# Substitutions in a minibinder for a POTRA domain-containing protein

The starting design is a 90-residue minibinder with one strand and three helices. Its strand pairs with a strand of the target, a POTRA domain-containing protein from Pseudomonadota, while its helices lie across the target's sheet. All structures and effects described here come from a structural model: they are plausible predictions, unverified by experiment.

Target sequence: TRAATLALTFDSGPTFTIGALDVSGVRRYPEKIVHDVNPLAAGEIYDAKRITELQRQLQNTPYYASVAIDVADDVARPLDSPIHVKVSEYPYNSVRGGIGYATDTGPHIQGSYTYLDTFGAAWPLSVSGRIDQIQQYGQVQLSMPPGPRAWTNSILASYT

Starting design: DPYEEFIEANNPEEGDKLMSEALDKVLEVFEELKAKKGSLNSESLIKVFEALKAIFEGNVEHYEEEGDEERAEAFKKNIETIEKIIEVLQ

Computed backbone of the complex, before any changes:
Amino acid sequence: TRAATLALTFDSGPTFTIGALDVSGVRRYPEKIVHDVNPLAAGEIYDAKRITELQRQLQNTPYYASVAIDVADDVARPLDSPIHVKVSEYPYNSVRGGIGYATDTGPHIQGSYTYLDTFGAAWPLSVSGRIDQIQQYGQVQLSMPPGPRAWTNSILASYT
Amino acid sequence: DPYEEFIEANNPEEGDKLMSEALDKVLEVFEELKAKKGSLNSESLIKVFEALKAIFEGNVEHYEEEGDEERAEAFKKNIETIEKIIEVLQ
Repeated sequence: TRAATLALTFDSGPTFTIGALDVSGVRRYPEKIVHDVNPLAAGEIYDAKRITELQRQLQNTPYYASVAIDVADDVARPLDSPIHVKVSEYPYNSVRGGIGYATDTGPHIQGSYTYLDTFGAAWPLSVSGRIDQIQQYGQVQLSMPPGPRAWTNSILASYT
Repeated sequence: DPYEEFIEANNPEEGDKLMSEALDKVLEVFEELKAKKGSLNSESLIKVFEALKAIFEGNVEHYEEEGDEERAEAFKKNIETIEKIIEVLQ
């Protein structure tokens, strides 16, 4: 009786470690914000879940309309692989306003305003309100920029 | 049947103008509503605009300390409009 053995070898390539964070697309808001929300440490072993976390942290801030992250994965140079973060930034100011009608509340008007650079320090301010025949309500939220390791602080006031 | 506009400003001059125009429009809308209803008596909206006024007063202090008198004056003018809005909401 003769047995045949099939040996399969899988080579996942070298272990990659994370190098510097290289940011592009920053024109309005301090680049420090990107570095402060970055959960990665230099020399950390590459993990796609960690890159996804960086993207999520950046997308959870109010400043960036898009975030694209690319990690250099040159197998010949796996240590200190740069992380390239490209952002596009929302404008400083935006306003939205409108009118409408709902069967249960009748005609209404609403508006909102966003200002992302309060105090010249990238403090997001958001103001919104609505008036209809039954009720009137509004909201003001002022937040600090996120701090190291994505800590954020905000003050929210809502009035009904 | 809903009607909605969305406007953005890409530099400080456009932003200051947009803010002033938005506040003027809000004042105009509330004046028209008060003329039709006689009284708005909106405590909740008054508190919103009082909070906004306080934040803008902080901006005025910031720009005065930095010597940016044009931006400080822009926020002072917006505060005056907010004060009129609060009065109309009474």

The binder's Y3, E5, I7 and A9 form backbone hydrogen bonds with the target's I99, G97, V95 and N93. Helix 1 meets the target's V95, Y113 and I131, helix 2 stretches from Q136 and Y159 to the F119 loop, and helix 3 reaches Y115.

Each design is built on and compared with the reference, the best design so far, which is initially the starting one. Substitutions are always in the binder.

## E4V and I55E

Do E4V and I55E affect binding? They seem to: predicted binding weakens greatly, and the model cannot place the binder reliably. In the strand, E4 forms a salt bridge with the target's R96, which valine cannot do. In helix 2, I55 rests against the target's L125 and L142, a greasy spot ill suited to glutamate. Either substitution could be responsible.

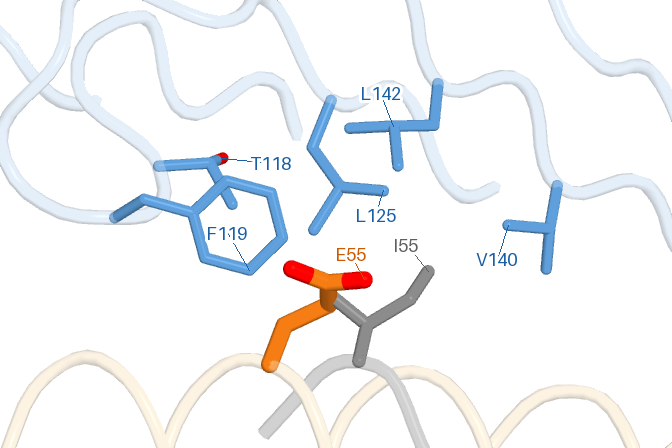
I55E near the target's F119, L125 and L142, with the old side chain gray, the new one orange and target residues blue. Each close-up shows one of several predicted models, with close polar atoms joined by dashes; the text goes by what most predictions agree on, which may be fewer bonds.

## F6D and S44E

Do F6D and S44E improve binding? No, predicted binding is much worse, with no dependable placement. The strand's F6 lies against the target's S94 and R96, and aspartate gives up that broad nonpolar surface. In helix 2, S44 hydrogen-bonds to the backbone of the target's Q136 and touches Y159 and T160, where glutamate adds length and charge. This design cannot separate the two effects.

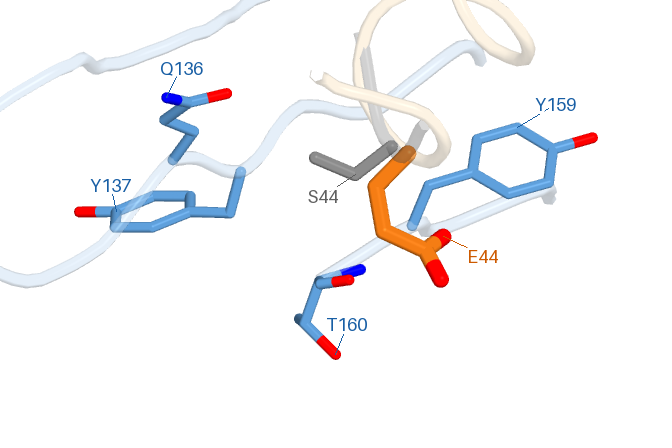
S44E, laid onto the earlier design's pose, near the target's Q136, Y159 and T160.

## E5Q and N59Y

What do E5Q and N59Y do to binding? They are predicted to weaken it sharply, leaving the binder's position uncertain. E5 pairs with the target's G97 through its backbone, which glutamine retains. N59, in helix 2, touches the target's F119 and hydrogen-bonds to its backbone. A bulky tyrosine might disrupt that fit, though neither substitution is tested alone.

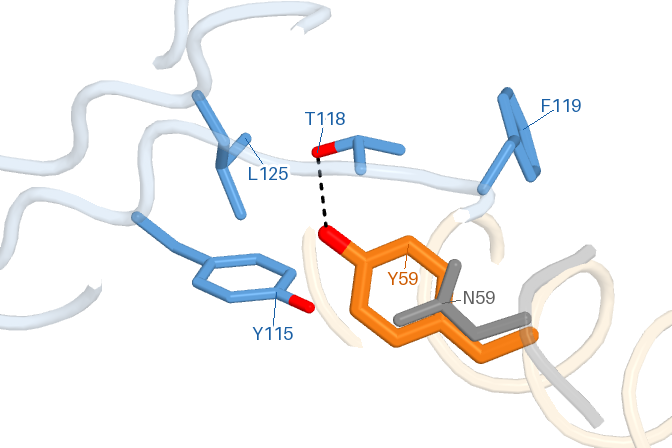
N59Y near the target's Y115, T118 and F119.

## E8H

Does E8H affect binding? It seems to: predicted binding weakens. Both glutamate and histidine at this strand position touch the target's P91, so the local contact does not explain the result. Elsewhere, the binder's S44 loses its hydrogen bond to the target's Q136 backbone.

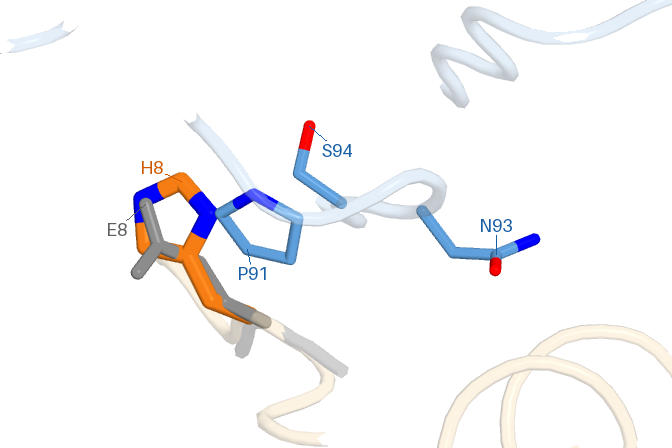
E8H near the target's P91, N93 and S94.

## L40F

Does L40F improve binding? No, predicted binding is far worse, and no reliable arrangement emerges. L40 sits in the loop before helix 2 and only grazes the target's Q136. So faint a contact explains little, but a rigid ring may disturb the loop that positions the helix.

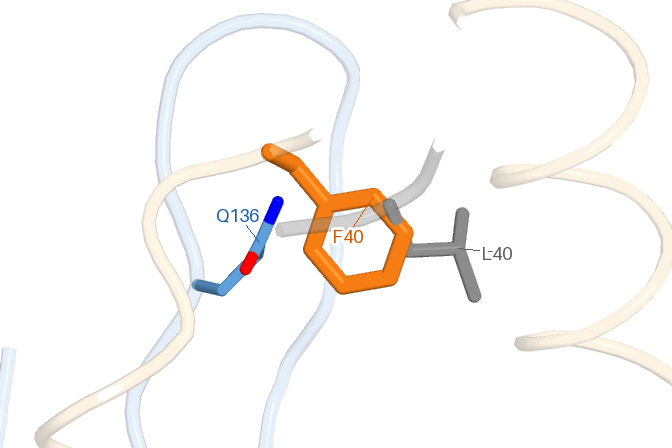
L40F beside the target's Q136.

## F6W and L45N

What do F6W and L45N do to binding? They weaken it greatly in the model, which finds no convincing complex. Tryptophan enlarges the strand's ring beside the target's S94 and R96. Asparagine puts a polar group in helix 2 where L45 meets the target's I131 and Q136. Crowding, lost hydrophobic contact or both could be at work.

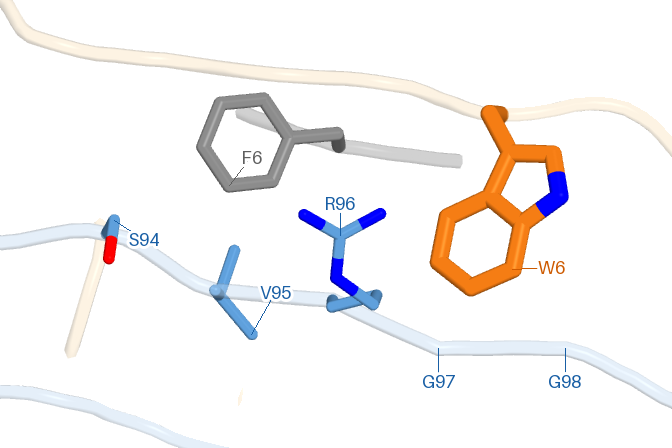
F6W, laid onto the earlier design's pose, near the target's S94, R96 and G97.

## F6L and K25A

Do F6L and K25A affect binding? They seem to: predicted binding improves greatly. L6 keeps the contact with the target's R96 but gives up S94, which the binder's E8 now touches. Position 25, in helix 1, has no lasting target contact as either residue. Leucine may fit the paired strands more easily, and alanine may stabilize the helix, so the credit belongs to the pair. This design becomes the reference.

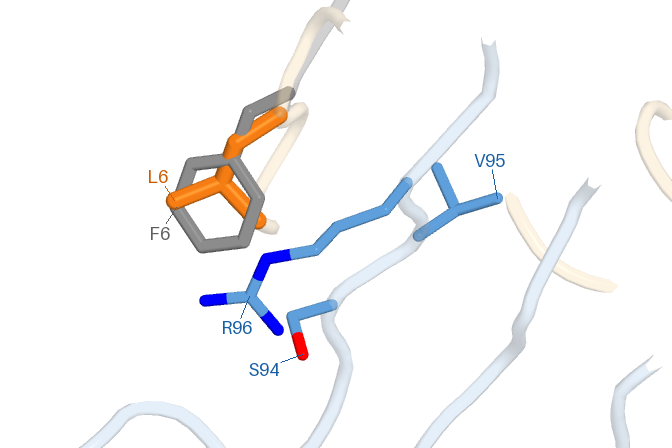
F6L near the target's S94, V95 and R96.

## L18F

Does L18F improve binding? No, predicted binding is much worse, and the binder has no well-defined position. In the reference, L18 of helix 1 nestles against the target's V95 and Y113. Phenylalanine is also hydrophobic, so its larger, flatter shape is the likely problem.

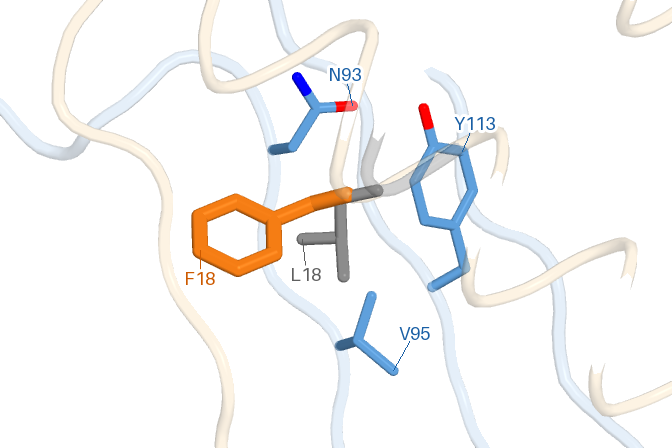
L18F near the target's N93, V95 and Y113.

## L18A and F75L

What do L18A and F75L do to binding? They are expected to weaken it severely, and the model settles on no trustworthy placement. Alanine shortens the side chain that meets the target's V95 and Y113. Leucine removes the helix 3 ring that lies against the target's Y115. Either could leave a hydrophobic gap.

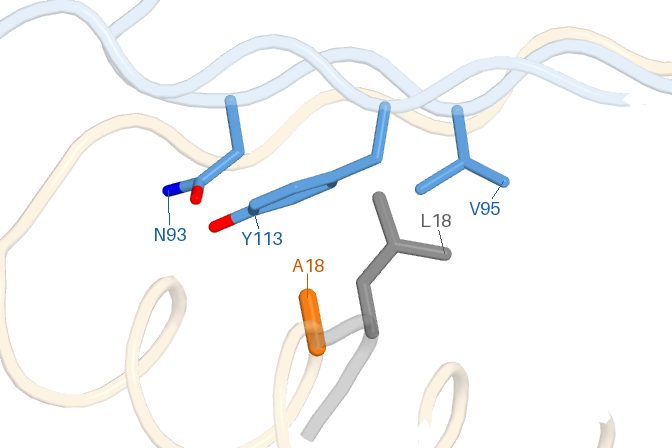
L18A near the target's N93, V95 and Y113.

## E5W and H62G

Do E5W and H62G affect binding? They seem to: predicted binding falls steeply, with no credible docking. Tryptophan adds bulk where the strand pairs with the target's G97. Glycine removes the histidine that hydrogen-bonds to the target's F119 backbone and touches F119 and G120, and it may also loosen helix 2. Their separate effects are unknown.

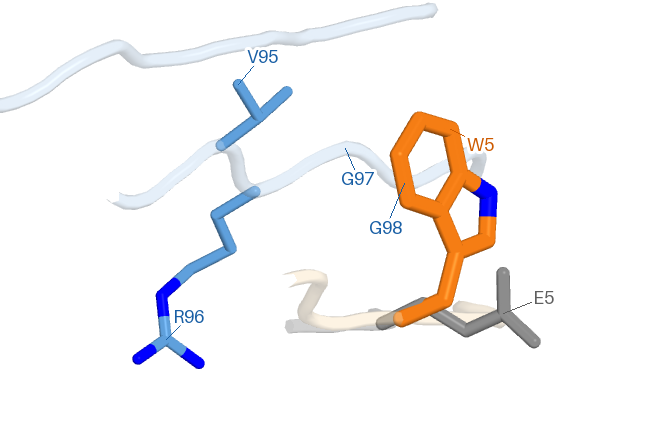
E5W near the target's V95, R96 and G97.

## S44E

Does S44E alone improve binding? No, it is predicted to be roughly neutral, and the reference stays. Serine and glutamate both touch the target's Y159, so this helix 2 position appears to have room for a longer, charged side chain. That casts suspicion on F6D in the earlier pairing, although the reference has changed since then.

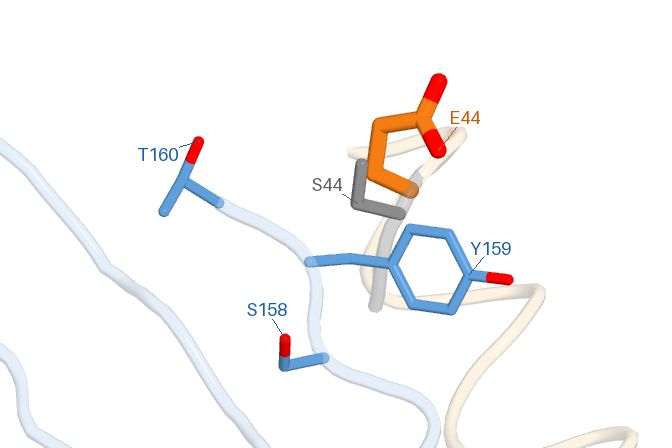
S44E near the target's S158, Y159 and T160.

## N10D

What does N10D do to binding? It strengthens predicted binding. In the loop after the strand, both asparagine and aspartate use their backbone to hydrogen-bond to the target's R28. Aspartate keeps nearly the same shape and adds a negative charge, which may attract the arginine, although no salt bridge appears. This design becomes the reference, carrying F6L, N10D and K25A.

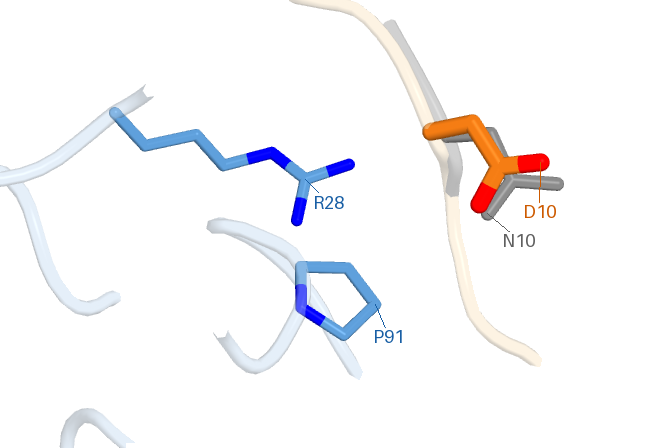
N10D near the target's R28 and P91.

## L18M

Does L18M affect binding? It seems to: predicted binding weakens. L18 touches the target's V95 in this reference, whereas methionine also reaches N93, S94 and Y113. However, the binder's F30, L45 and V48 lose their respective contacts with the target's I131, Q136 and G138. The longer side chain may shift the helices, gaining locally at a cost elsewhere.

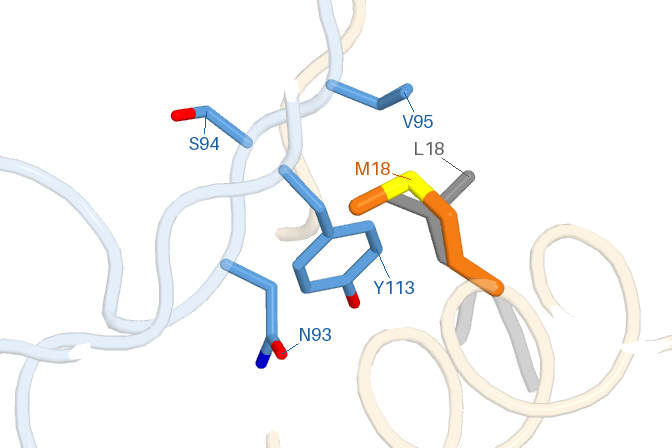
L18M near the target's N93, S94, V95 and Y113.

## E5Q and V29Q

Do E5Q and V29Q improve binding? No, predicted binding is far worse. Q5 keeps the backbone bond to the target's G97, while position 29 in helix 1 loses its faint contact with the target's I109. The binder's P12 now meets the target's Y92, but Y3 no longer pairs with the target's I99, suggesting a frayed strand end. E5Q has now appeared in two much weaker designs, though never alone.

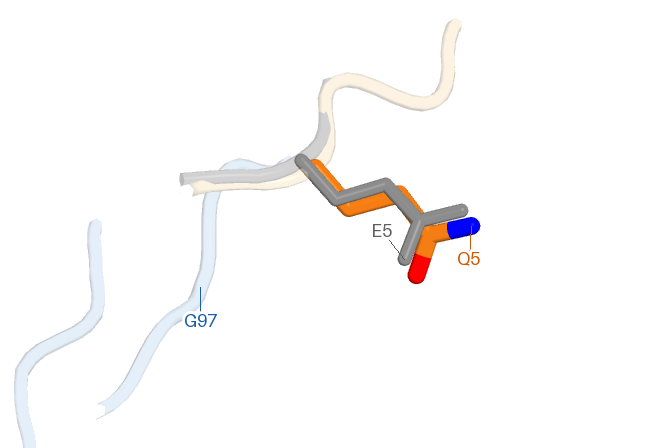
E5Q beside the target's G97.

## E4L and G58F

What do E4L and G58F do to binding? They weaken it greatly in the model. E4 only skims the target in this reference, and L4 settles against the target's Q110. In helix 2, F58 turns a glancing contact with the target's F119 into a firm one.

Elsewhere, the binder's P12 gains the target's Y92, and A22 moves from the target's Y113 to V95. The binder's I7 loses its packing against V95, and M19 its backbone hydrogen bond to Y113. The added bulk may push the binder out of its seat.

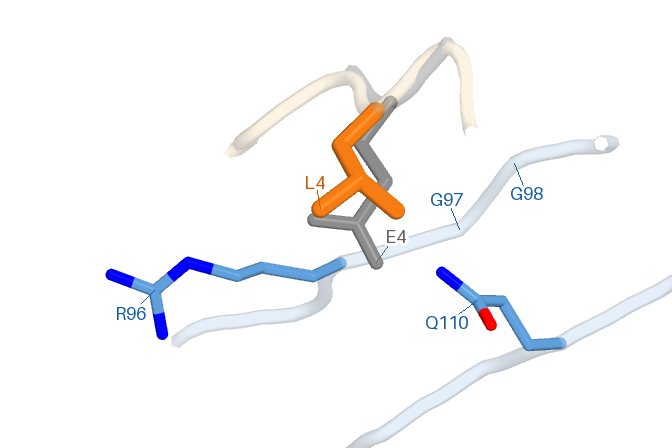
E4L near the target's R96, G97, G98 and Q110.

## A22M and G58M

Do A22M and G58M affect binding? They seem to: predicted binding weakens greatly. In helix 1, M22 keeps alanine's contact with the target's Y113 and adds V95, while M58 presses against the target's F119.

Again the binder's P12 gains the target's Y92, I7 loses its packing against V95, and M19 loses its bond to Y113. The binder's H62 also leaves the target's G120. Both designs showing this pattern enlarge G58, which implicates that position without isolating it.

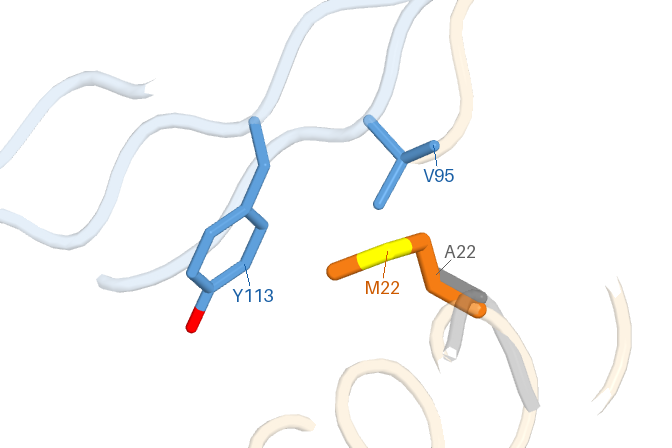
A22M near the target's V95 and Y113.

## N41Q and K47Y

Do N41Q and K47Y improve binding? No, predicted binding is about the same, so the reference stays. Loop position 41 makes no lasting target contact with either side chain. In helix 2, tyrosine lies against the target's Y159 as lysine does, while the binder's V48 loses touch with Y159. The new ring may simply trade one contact for another.

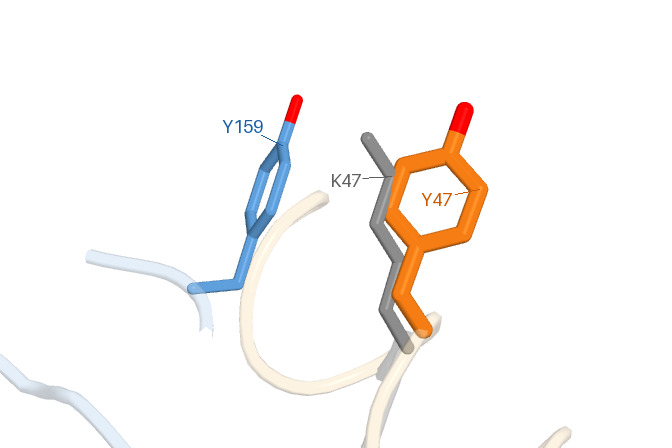
K47Y beside the target's Y159.

## Y3T and N59M

What do Y3T and N59M do to binding? They are predicted to weaken it sharply. T3 only brushes the target's strand, losing the backbone bond to I99. M59 touches the target's Y115, T118 and F119 but cannot reproduce asparagine's hydrogen bond. The binder's L52, H62 and F75 also lose contact with the target's V127, G120 and Y115, respectively. Either substitution could drive the decline.

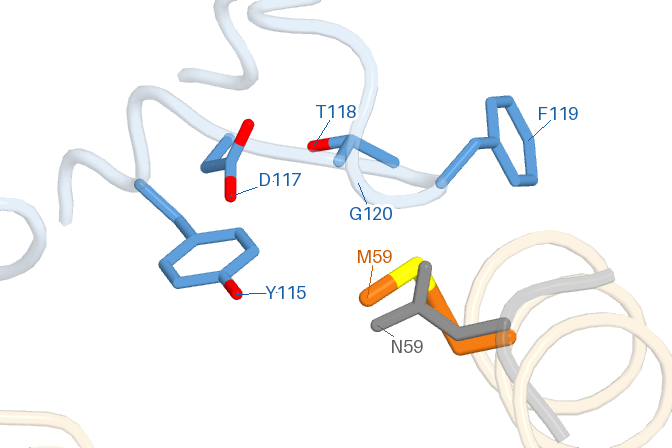
N59M near the target's Y115, T118 and F119.

## The final design

The best design overall carries F6L, N10D and K25A. It is predicted to bind far better than the starting design, with a confidently modelled interface.

Final sequence: DPYEELIEADNPEEGDKLMSEALDAVLEVFEELKAKKGSLNSESLIKVFEALKAIFEGNVEHYEEEGDEERAEAFKKNIETIEKIIEVLQ

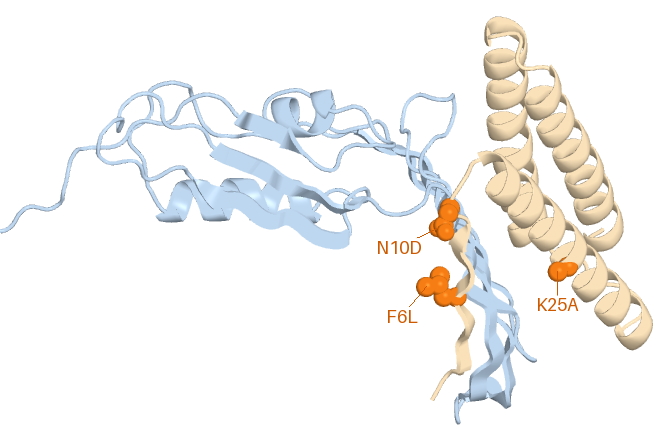
The final complex, with the target pale blue, the binder pale orange and side chains that differ from the start as orange spheres.

## What this target wants from a binder

The predictions favor an intact strand pairing, with binder positions 3, 5, 7 and 9 bonded to the target's I99, G97, V95 and N93. They favor leucine at position 6, at least together with alanine at 25, and aspartate at 10 near the target's R28.

Across the sheet, the favored binder offers well-fitted hydrophobic side chains. Its L18 meets the target's V95, and leucine outperforms both phenylalanine and methionine there. Its M19 and A22 meet Y113, F30 and L33 meet I131, and F75 meets Y115. Along helix 2, its L45, V48, L52 and I55 cover the target from Q136 to L125 and L142. Polar side chains anchor the ends, with the binder's S42 bonded to the target's Q136, and N59 and H62 to the F119 backbone. Binder positions 41, 44 and 47 tolerate the substitutions tried.

The predictions argue against a ring at binder position 40 and histidine at 8. More tentatively, because the evidence comes from paired substitutions, they discourage replacing E5, enlarging G58, making L45 or I55 polar, and removing the hydrogen bonds to the target's F119. Extra contact at one position is no gain if it unseats the rest of the interface.